# Editing a nanobody against a DUF952 protein

The target was a DUF952 domain-containing protein from Alphaproteobacteria, and the binder was a 122-residue nanobody (VHH).

Target sequence: MIENTPEFVYRLASAEEWRQAQETGALPRRDIDVKDGYFHLSTREQALKTARLHFAGATDLVALEIPLAAIADKVKFELAPKRGEAFPHYHGDLLSSHVRKAIRLEPNGAAFSFGGDQ

Starting nanobody: QVQLQESGGGLVQAGGSLRLSCAASGNTISRYIVGWYRQAPGKEREFVASITSGGKTNYADSVKGRFTISRDNAKNTVYLQMNSLKPEDTAVYYCAVIVMYSGGGAYIVTYWGQGTQVTVSS

A model of the two together, with the target as the first chain:
């Protein structure tokens, strides 16, 4: 069955991680990315839930917006059984040049929203 | 399924222009993201530009302001207008259609064209 392909995928990062990546040219891998062998990414809606579940209370969180087409040849959408949906996993080096823009995630209690949506 | 045929490549002097075409057959591509990519000898294939079904475009920084991607859904064709060409733009250019399948999991399949050579002389 064919589905509409998401235009963008997202990498959650601290503002500091993003600042460093712009200097080095590459996004750092977290421990889970090293363990699994790929970058963990999200769709737009998945990013907000991931932020709520794993980054609650963060005040410096950004969503790095990446055109799917920029990295599609090394992206696999794989089912995460605990979440009940497929998540984009990127099997290459994630470069700062892949990022279209960094969007601040605005905290609201335990939840987050995209900053440009206010 | 989807077959892609690029055309419009060739030899051009620096500062010149070329227009690449990516004609699709076997299925319509109007609902899919289409991208242009390029590969220079000894380098990995890199992203150049993409266009969504809704017409939203994205470009690699190295080509912004010089290249324009567009689509003509009536002709089932995507174009890359390349202006102000530089020797660094020399590469084989590929178009690709990105298709997402579901049914037990989600999968991306990328359908690639055969490529067209672009050579920019100084």
């Amino acid at each position: 069955m064919i589905e509409n392909t998401p235009e963008f995928v997202y990498r959650l990062a601290s503002a500091e991680e993003w600042r460093q990546a712009q200097e080095t040219g590459a996004l750092p891998r977290r421990d889970i990315d090293v363990k699994d062998g790929y970058f963990h990414l999200s769709t737009r809606e998945q990013a907000l839930k991931t932020a709520r579940l794993h980054f609650a209370g963060a005040t410096d969180l950004v969503a790095l917006e990446i055109p799917l087409a920029a990295i599609a040849d090394k992206v696999k959408f794989e089912l995460a059984p605990k979440r009940g949906e497929a998540f984009p996993h990127y099997h290459g080096d994630l470069l700062s040049s892949h990022v279209r823009k960094a969007i601040r995630l605005e905290p609201n209690g335990a939840a987050f929203s995209f900053g440009g949506d206010q | 399924q989807v077959q892609l045929q690029e055309s419009g490549g060739g030899l051009v002097q620096a500062g010149g222009s070329l227009r690449l075409s990516c004609a699709a057959s076997g299925n319509t591509i109007s609902r899919y993201i289409v991208g242009w990519y390029r590969q220079a000898p000894g380098k990995e294939r890199e992203f150049v530009a993409s266009i969504t079904s809704g017409g939203k475009t994205n470009y690699a920084d190295s080509v912004k302001g010089r290249f324009t991607i567009s689509r003509d859904n009536a002709k089932n064709t995507v174009y890359l207008q390349m202006n102000s060409l530089k020797p660094e733009d020399t590469a084989v250019y590929y178009c690709a259609v990105i298709v997402m399948y579901s049914g037990g999991g989600a999968y991306i399949v990328t359908y690639w064209g055969q490529g067209t050579q672009v050579t920019v002389s100084s």

Residues are numbered sequentially along each chain, without an antibody numbering scheme. All structures and outcomes here were computed, and none was confirmed by experiment.

## The site

The starting nanobody covered the target's N-terminal loop, a short helix spanning Leu68 to Ala70, and nearby strand residues. Its CDR1 and CDR3 lay along the loop, with CDR3 also reaching the target's Leu68, Ala69, Ala72, Val75 and Phe77. Framework residues Tyr37 and Phe47 rested on the helix, while CDR2 faced the target's Glu7, Phe8, Pro67 and Arg100.

Each variant was made from the best design so far and compared with it. All edits were in the nanobody.

## I33T/V99R/I108W

I33T/V99R/I108W was a far poorer predicted binder. Ile33 in CDR1 had packed against the target's Thr5. In CDR3, Val99 had met the target's Ile2, and Ile108 its Leu68, Val75 and Phe77. Added polarity, charge or bulk could each have disturbed this packing, but the variant had no reliable placement to inspect.

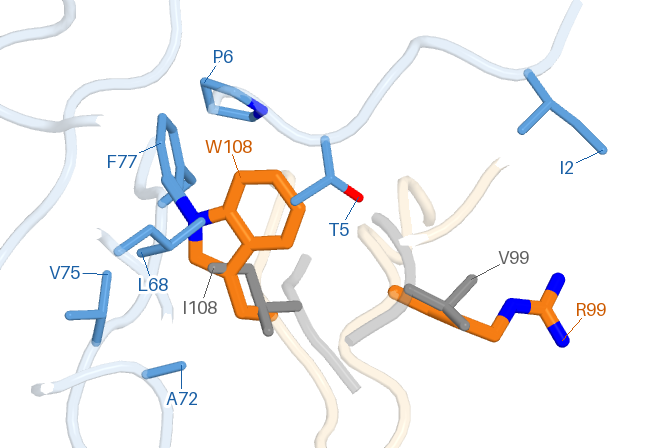
I108W and V99R near target Ile2, Leu68, Val75 and Phe77, with old side chains gray, new ones orange and target residues blue. Only one of the repeated predictions is pictured each time, with dashes for its possible hydrogen bonds; only those that persist from model to model count as bonds in the text.

## S102G

S102G left the ranking essentially unchanged, and the starting design stayed. Ser102 in CDR3 had packed against and hydrogen-bonded to the target's Glu3. Glycine gave up those contacts but retained the backbone hydrogen bond to target Met1, suggesting that the serine side chain contributed little.

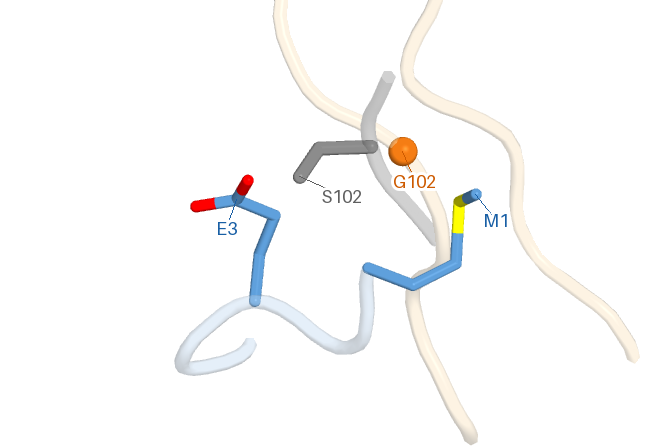
S102G beside target Met1 and Glu3.

## Y32D/S50M/S102I

Y32D/S50M/S102I brought a large predicted loss. Tyr32 in CDR1 had lain against the target's Ile2, Ser50 in CDR2 had grazed its Ala69, and Ser102 had bonded to its N-terminus. Methionine may have been too large beside the helix, though no dependable complex emerged to separate the edits.

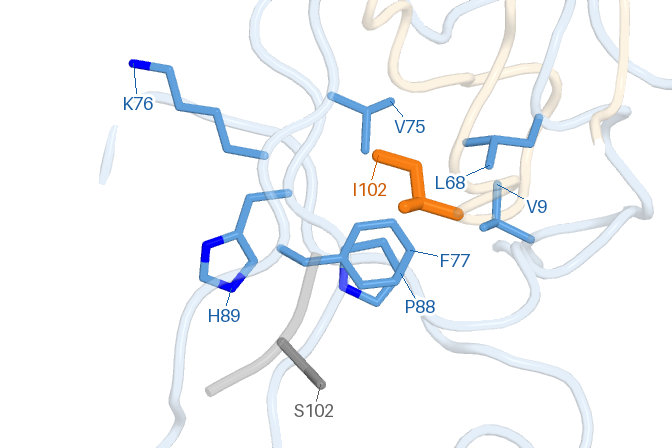
S102I overlaid on the earlier design's pose, with target Leu68, Val75 and Phe77.

## S50R/Y101F/S102V

S50R/Y101F/S102V ranked far lower, with its position on the target uncertain. Phenylalanine preserved the ring that CDR3's Tyr101 had set against target Ile2, while valine removed Ser102's hydroxyl. Arginine put a long, charged chain where Ser50 had skimmed target Ala69, so crowding was again a possible cause.

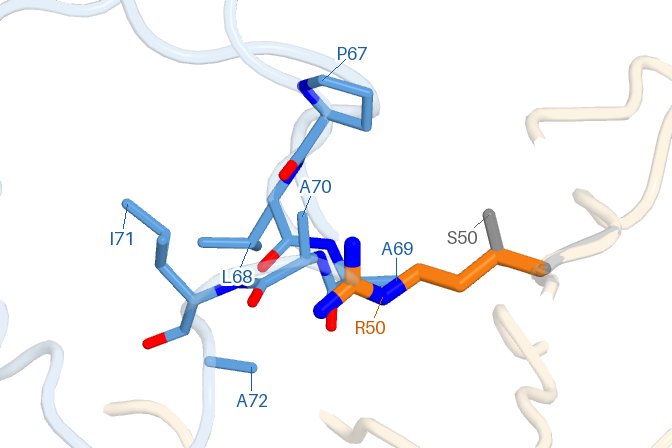
S50R overlaid on the earlier design's pose, near target Pro67 through Ala72.

## Y32K/N58Y/T110S

Y32K/N58Y/T110S was expected to hurt badly. Asn58 in CDR2 had packed on the target's Pro67 and hydrogen-bonded to its Arg100. Tyr32 had covered target Ile2, and Thr110 in CDR3 had only brushed target Ala72. With no trustworthy new pose, the contacts did not explain the loss.

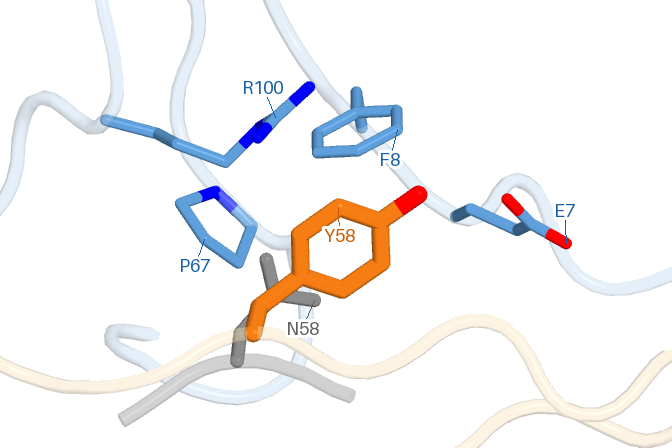
N58Y among target Glu7, Phe8, Pro67 and Arg100.

## M100Q/Y101Q/S102G

M100Q/Y101Q/S102G was a poorer predicted binder. Met100 in CDR3 had packed against the target's Thr5, Pro6 and Phe77, with backbone hydrogen bonds to its Glu3 and Thr5. Gln100 held on only to Thr5, and Gln101 and Gly102 made no lasting contact. The nanobody's Val99 also left target Ile2, and its Ile108 left target Leu68.

Since S102G alone had been neutral, the glutamines were the likelier cause. Their polar amides probably suited this nonpolar surface less well than methionine and an aromatic ring.

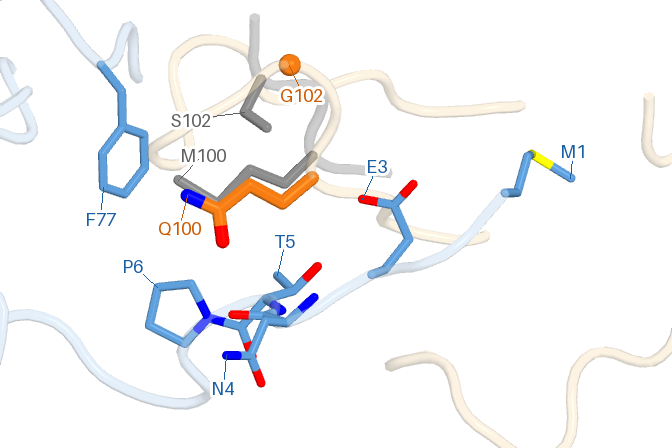
M100Q and S102G with target Met1, Glu3, Thr5, Pro6 and Phe77.

## I33N/M100N/S102H

With I33N/M100N/S102H, the ranking fell steeply and no convincing pose remained. Asparagines replaced Ile33 and Met100, both of which had packed on the target's Thr5, while histidine enlarged the residue beside its Glu3. Lost hydrophobic packing was a plausible explanation, although no edit was isolated.

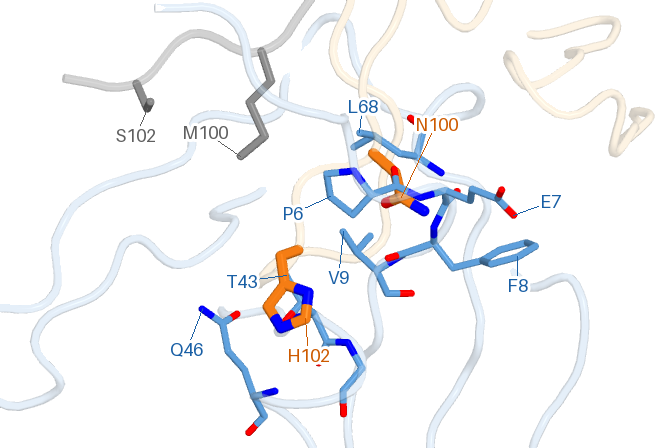
M100N and S102H overlaid on the earlier design's pose, with target Pro6, Glu7, Phe8 and Leu68.

## T110I

T110I gave a predicted gain and became the best design so far. Where Thr110 had hardly reached the target's Ala72, isoleucine packed against both Ala72 and Asp73. Both side chains branch at the beta carbon, but isoleucine trades the hydroxyl for a larger hydrocarbon group, which probably filled this edge of the interface better.

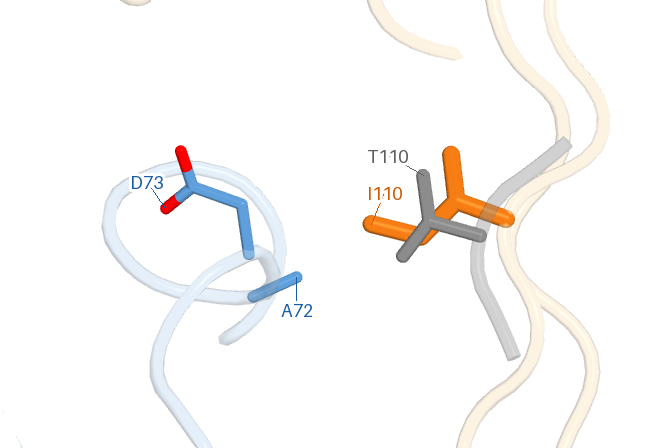
T110I next to target Ala72 and Asp73.

## M100L/A106P/I110V

M100L/A106P/I110V ranked higher, and all three edits were carried forward. In CDR3, Pro106 packed on the target's Phe77 and Ala86, which alanine had only grazed. Proline also restricts the backbone and may have steadied the loop. Leu100 kept methionine's contacts apart from target Pro6, and Val110 still reached target Ala72 and Asp73.

Elsewhere, the nanobody's Lys56 shifted from target Phe8 to Glu7, its Asn58 gained a hydrogen bond to Glu7, and its Ser102 lost the one to Glu3. The gain could not be assigned to a single edit.

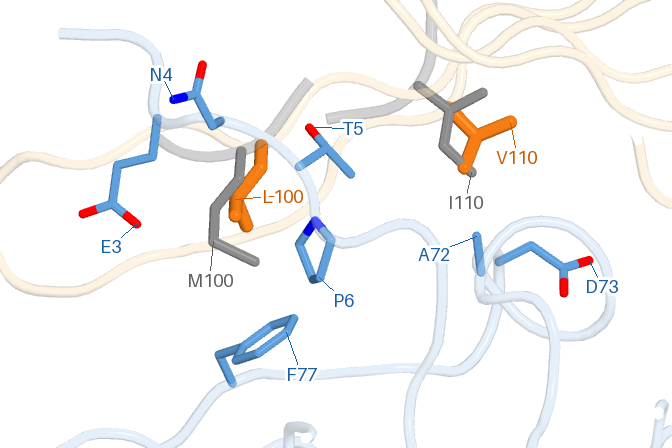
M100L and I110V with target Glu3, Thr5, Ala72, Asp73 and Phe77.

## S50N/I98V/I108Y

S50N/I98V/I108Y was a much poorer predicted binder and could not be placed reliably. Ile98 in CDR3 had packed on the target's Ala69 and Ala72, and valine shortened it. Asparagine enlarged Ser50 beside the same helix, while tyrosine brought bulk and a hydroxyl to the patch of target Leu68, Val75 and Phe77. Any of these could have spoiled the fit.

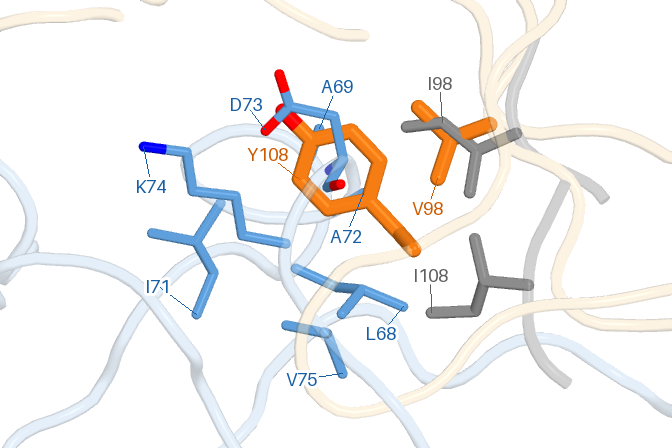
I108Y and I98V overlaid on the earlier design's pose, near target Leu68, Ala69, Ala72 and Val75.

## N58Y/L100F/I108L

N58Y/L100F/I108L ranked about level with the best design so far and was not retained. Tyr58 kept the hydrogen bond to the target's Glu7 and packed against its Arg100 instead of bonding to it. Phe100 reached target Thr5, Pro6 and Phe77, and Leu108 covered the same patch as isoleucine.

The nanobody's Glu44 gained a salt bridge to target Lys74, while its Pro106 lost target Phe77 and Ala86. Such changes may have offset one another. N58Y, earlier part of a large predicted loss, was tolerated in this setting.

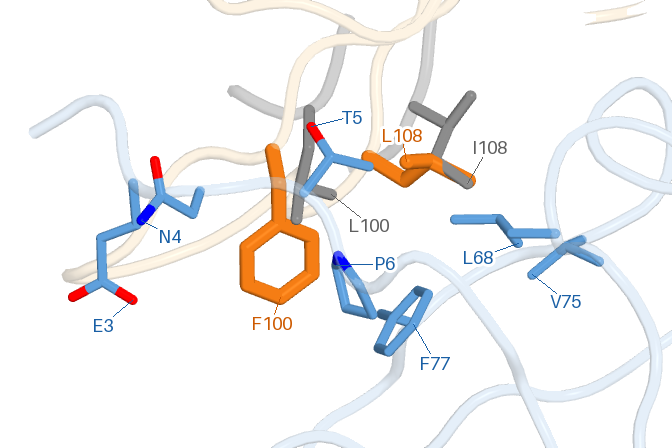
L100F and I108L with target Thr5, Pro6, Leu68, Val75 and Phe77.

## Y32N/I98V/I108G

Y32N/I98V/I108G produced a severe predicted loss. Each edit shrank a packing residue: Tyr32 over the target's Ile2, Ile98 over its Ala69 and Ala72, and Ile108 over its Leu68, Val75 and Phe77. The variant had no credible pose, perhaps because too much nonpolar surface was removed.

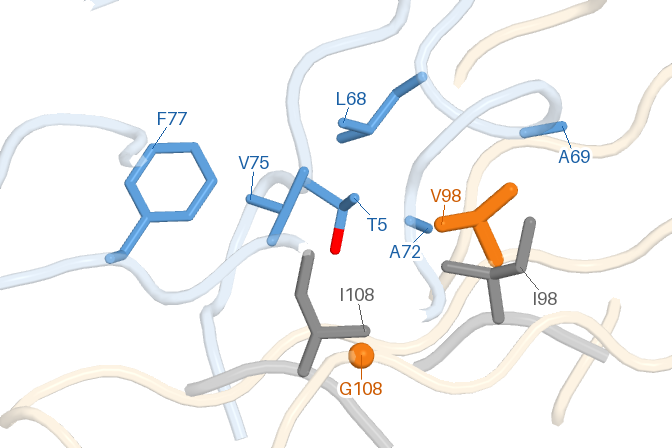
I108G and I98V near target Leu68, Ala69, Ala72, Val75 and Phe77.

## I98L

I98L alone ranked far lower and left the binding position unresolved. Leucine matches isoleucine in size and is similarly hydrophobic, but branches one carbon farther from the backbone. The result suggested that isoleucine's particular shape mattered, either for fitting against the target's Ala69 and Ala72 or for supporting the base of CDR3.

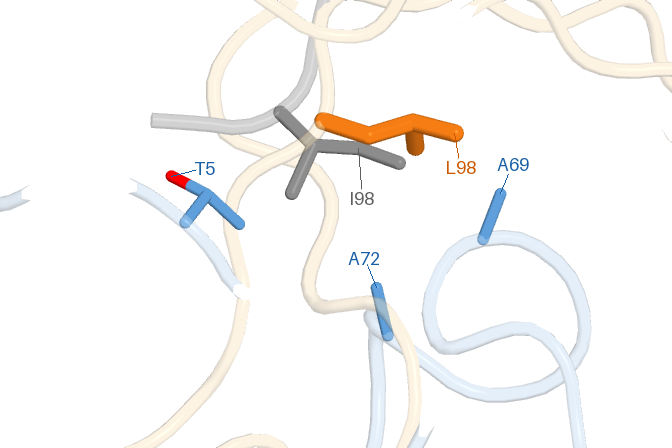
I98L overlaid on the earlier design's pose, beside target Thr5, Ala69 and Ala72.

## Y32E/K56S/G103R

Y32E/K56S/G103R was a better predicted binder and became the best design so far. In CDR2, Ser56 hydrogen-bonded to the target's Glu7, against which lysine had only packed. Serine also removed a positive charge that had started out near target Arg100. Glu32 gave up tyrosine's packing on target Ile2 and merely brushed Thr5, while Arg103 in CDR3, like the glycine before it, made no stable contact.

CDR3 contacts shifted too. Pro106 reached target Ile2 as Val99 left it, Ile108 gained target Ala72, and Leu100 traded target Glu3 for Asn4. The serine hydrogen bond offered a reasonable explanation for the gain, but its contribution was not isolated.

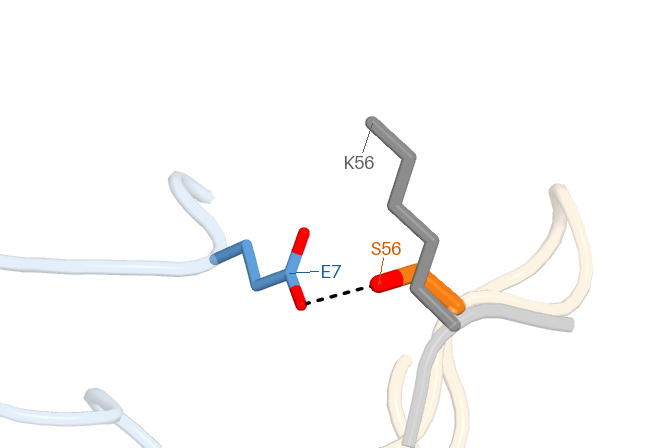
K56S beside target Glu7.

## S56K/L100M/V110T

S56K/L100M/V110T, which restored three starting residues, was expected to hurt. Lys56 packed on the target's Phe8 in place of serine's hydrogen bond to Glu7, and Thr110 loosened valine's contact with target Ala72. The nanobody's Asn58 also lost its bond to Glu7, although its Thr52 and Ser53 formed new ones.

Met100 recovered target Glu3, Pro6 and Phe77, so broader contact at that position did not ensure a higher rank. The loss agreed with the earlier preference for a nonpolar residue at 110, without singling it out.

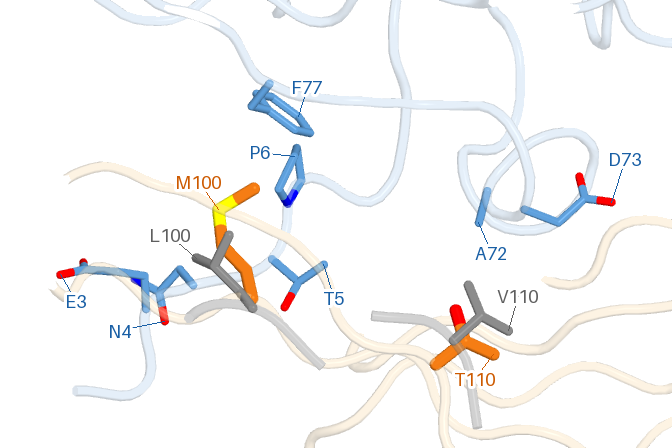
L100M and V110T with target Glu3, Thr5, Pro6, Ala72 and Phe77.

## N58D/I98Y/P106L

N58D/I98Y/P106L dropped far down the ranking, with no dependable pose. Aspartate put a negative charge where Asn58 had bonded to the target's acidic Glu7. Tyrosine added a large ring where Ile98 had met target Ala69 and Ala72, and leucine replaced the rigid Pro106 near target Ile2 and Ala86. Repulsion, crowding and a looser loop were all possible causes.

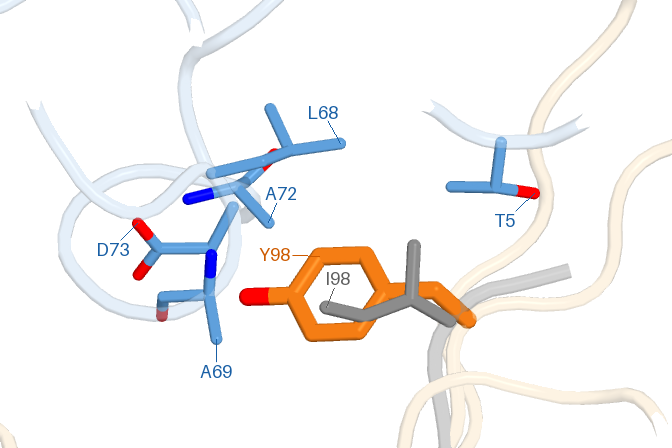
I98Y overlaid on the earlier design's pose, near target Leu68, Ala69, Ala72 and Asp73.

## N58Y/I98L/L100F

N58Y/I98L/L100F was a far poorer predicted binder and lacked a reliable placement. Aromatic rings replaced Asn58, beside the target's Glu7, Phe8 and Pro67, and Leu100, beside its Asn4 and Thr5. Both edits had been tolerated in an earlier variant, whereas I98L alone had caused a large predicted loss. Disturbing Ile98, next to target Ala69 and Ala72, was therefore the likeliest cause.

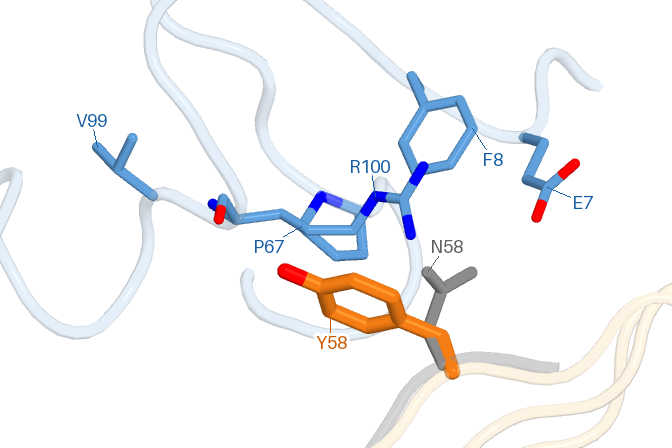
N58Y overlaid on the earlier design's pose, among target Glu7, Phe8, Pro67 and Arg100.

## The best design overall

The best design carried Y32E/K56S/M100L/G103R/A106P/T110V relative to the start. It ranked far higher than the starting nanobody, and its interface was predicted with confidence.

Final nanobody: QVQLQESGGGLVQAGGSLRLSCAASGNTISREIVGWYRQAPGKEREFVASITSGGSTNYADSVKGRFTISRDNAKNTVYLQMNSLKPEDTAVYYCAVIVLYSRGGPYIVVYWGQGTQVTVSS

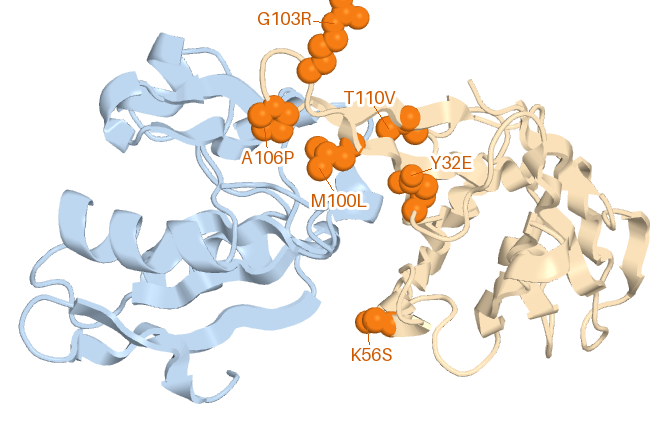
The whole final complex, with the target pale blue, the nanobody pale orange and side chains that differ from the start as orange spheres.

## What this target wants from a binder

The predictions favored closely fitted hydrophobic side chains over the target's Ala69, Ala72, Val75 and Phe77. The clearest preferences were isoleucine at nanobody position 98, where even leucine was costly, and a branched nonpolar residue at 110, where isoleucine outranked threonine and valine was retained. Isoleucine or leucine suited position 108. Framework Tyr37 and Phe47 covered the helix and Trp112 met target Asp73, although none of these was varied.

Along the target's N-terminal loop, the favored design used Ile33, Leu100 and Pro106 for packing, with methionine or phenylalanine also accommodated at 100. Small polar residues, Ser56 and Asn58, hydrogen-bonded to target Glu7. The Ser102 side chain appeared dispensable, and contacts did not establish a role for Glu32 or Arg103.

Above all, the predictions argued against replacing Ile98. They also disfavored polar residues at 33 and 100, larger residues at 50, and aromatics or glycine at 108, although those edits were seen only in combinations and remain less certain warnings.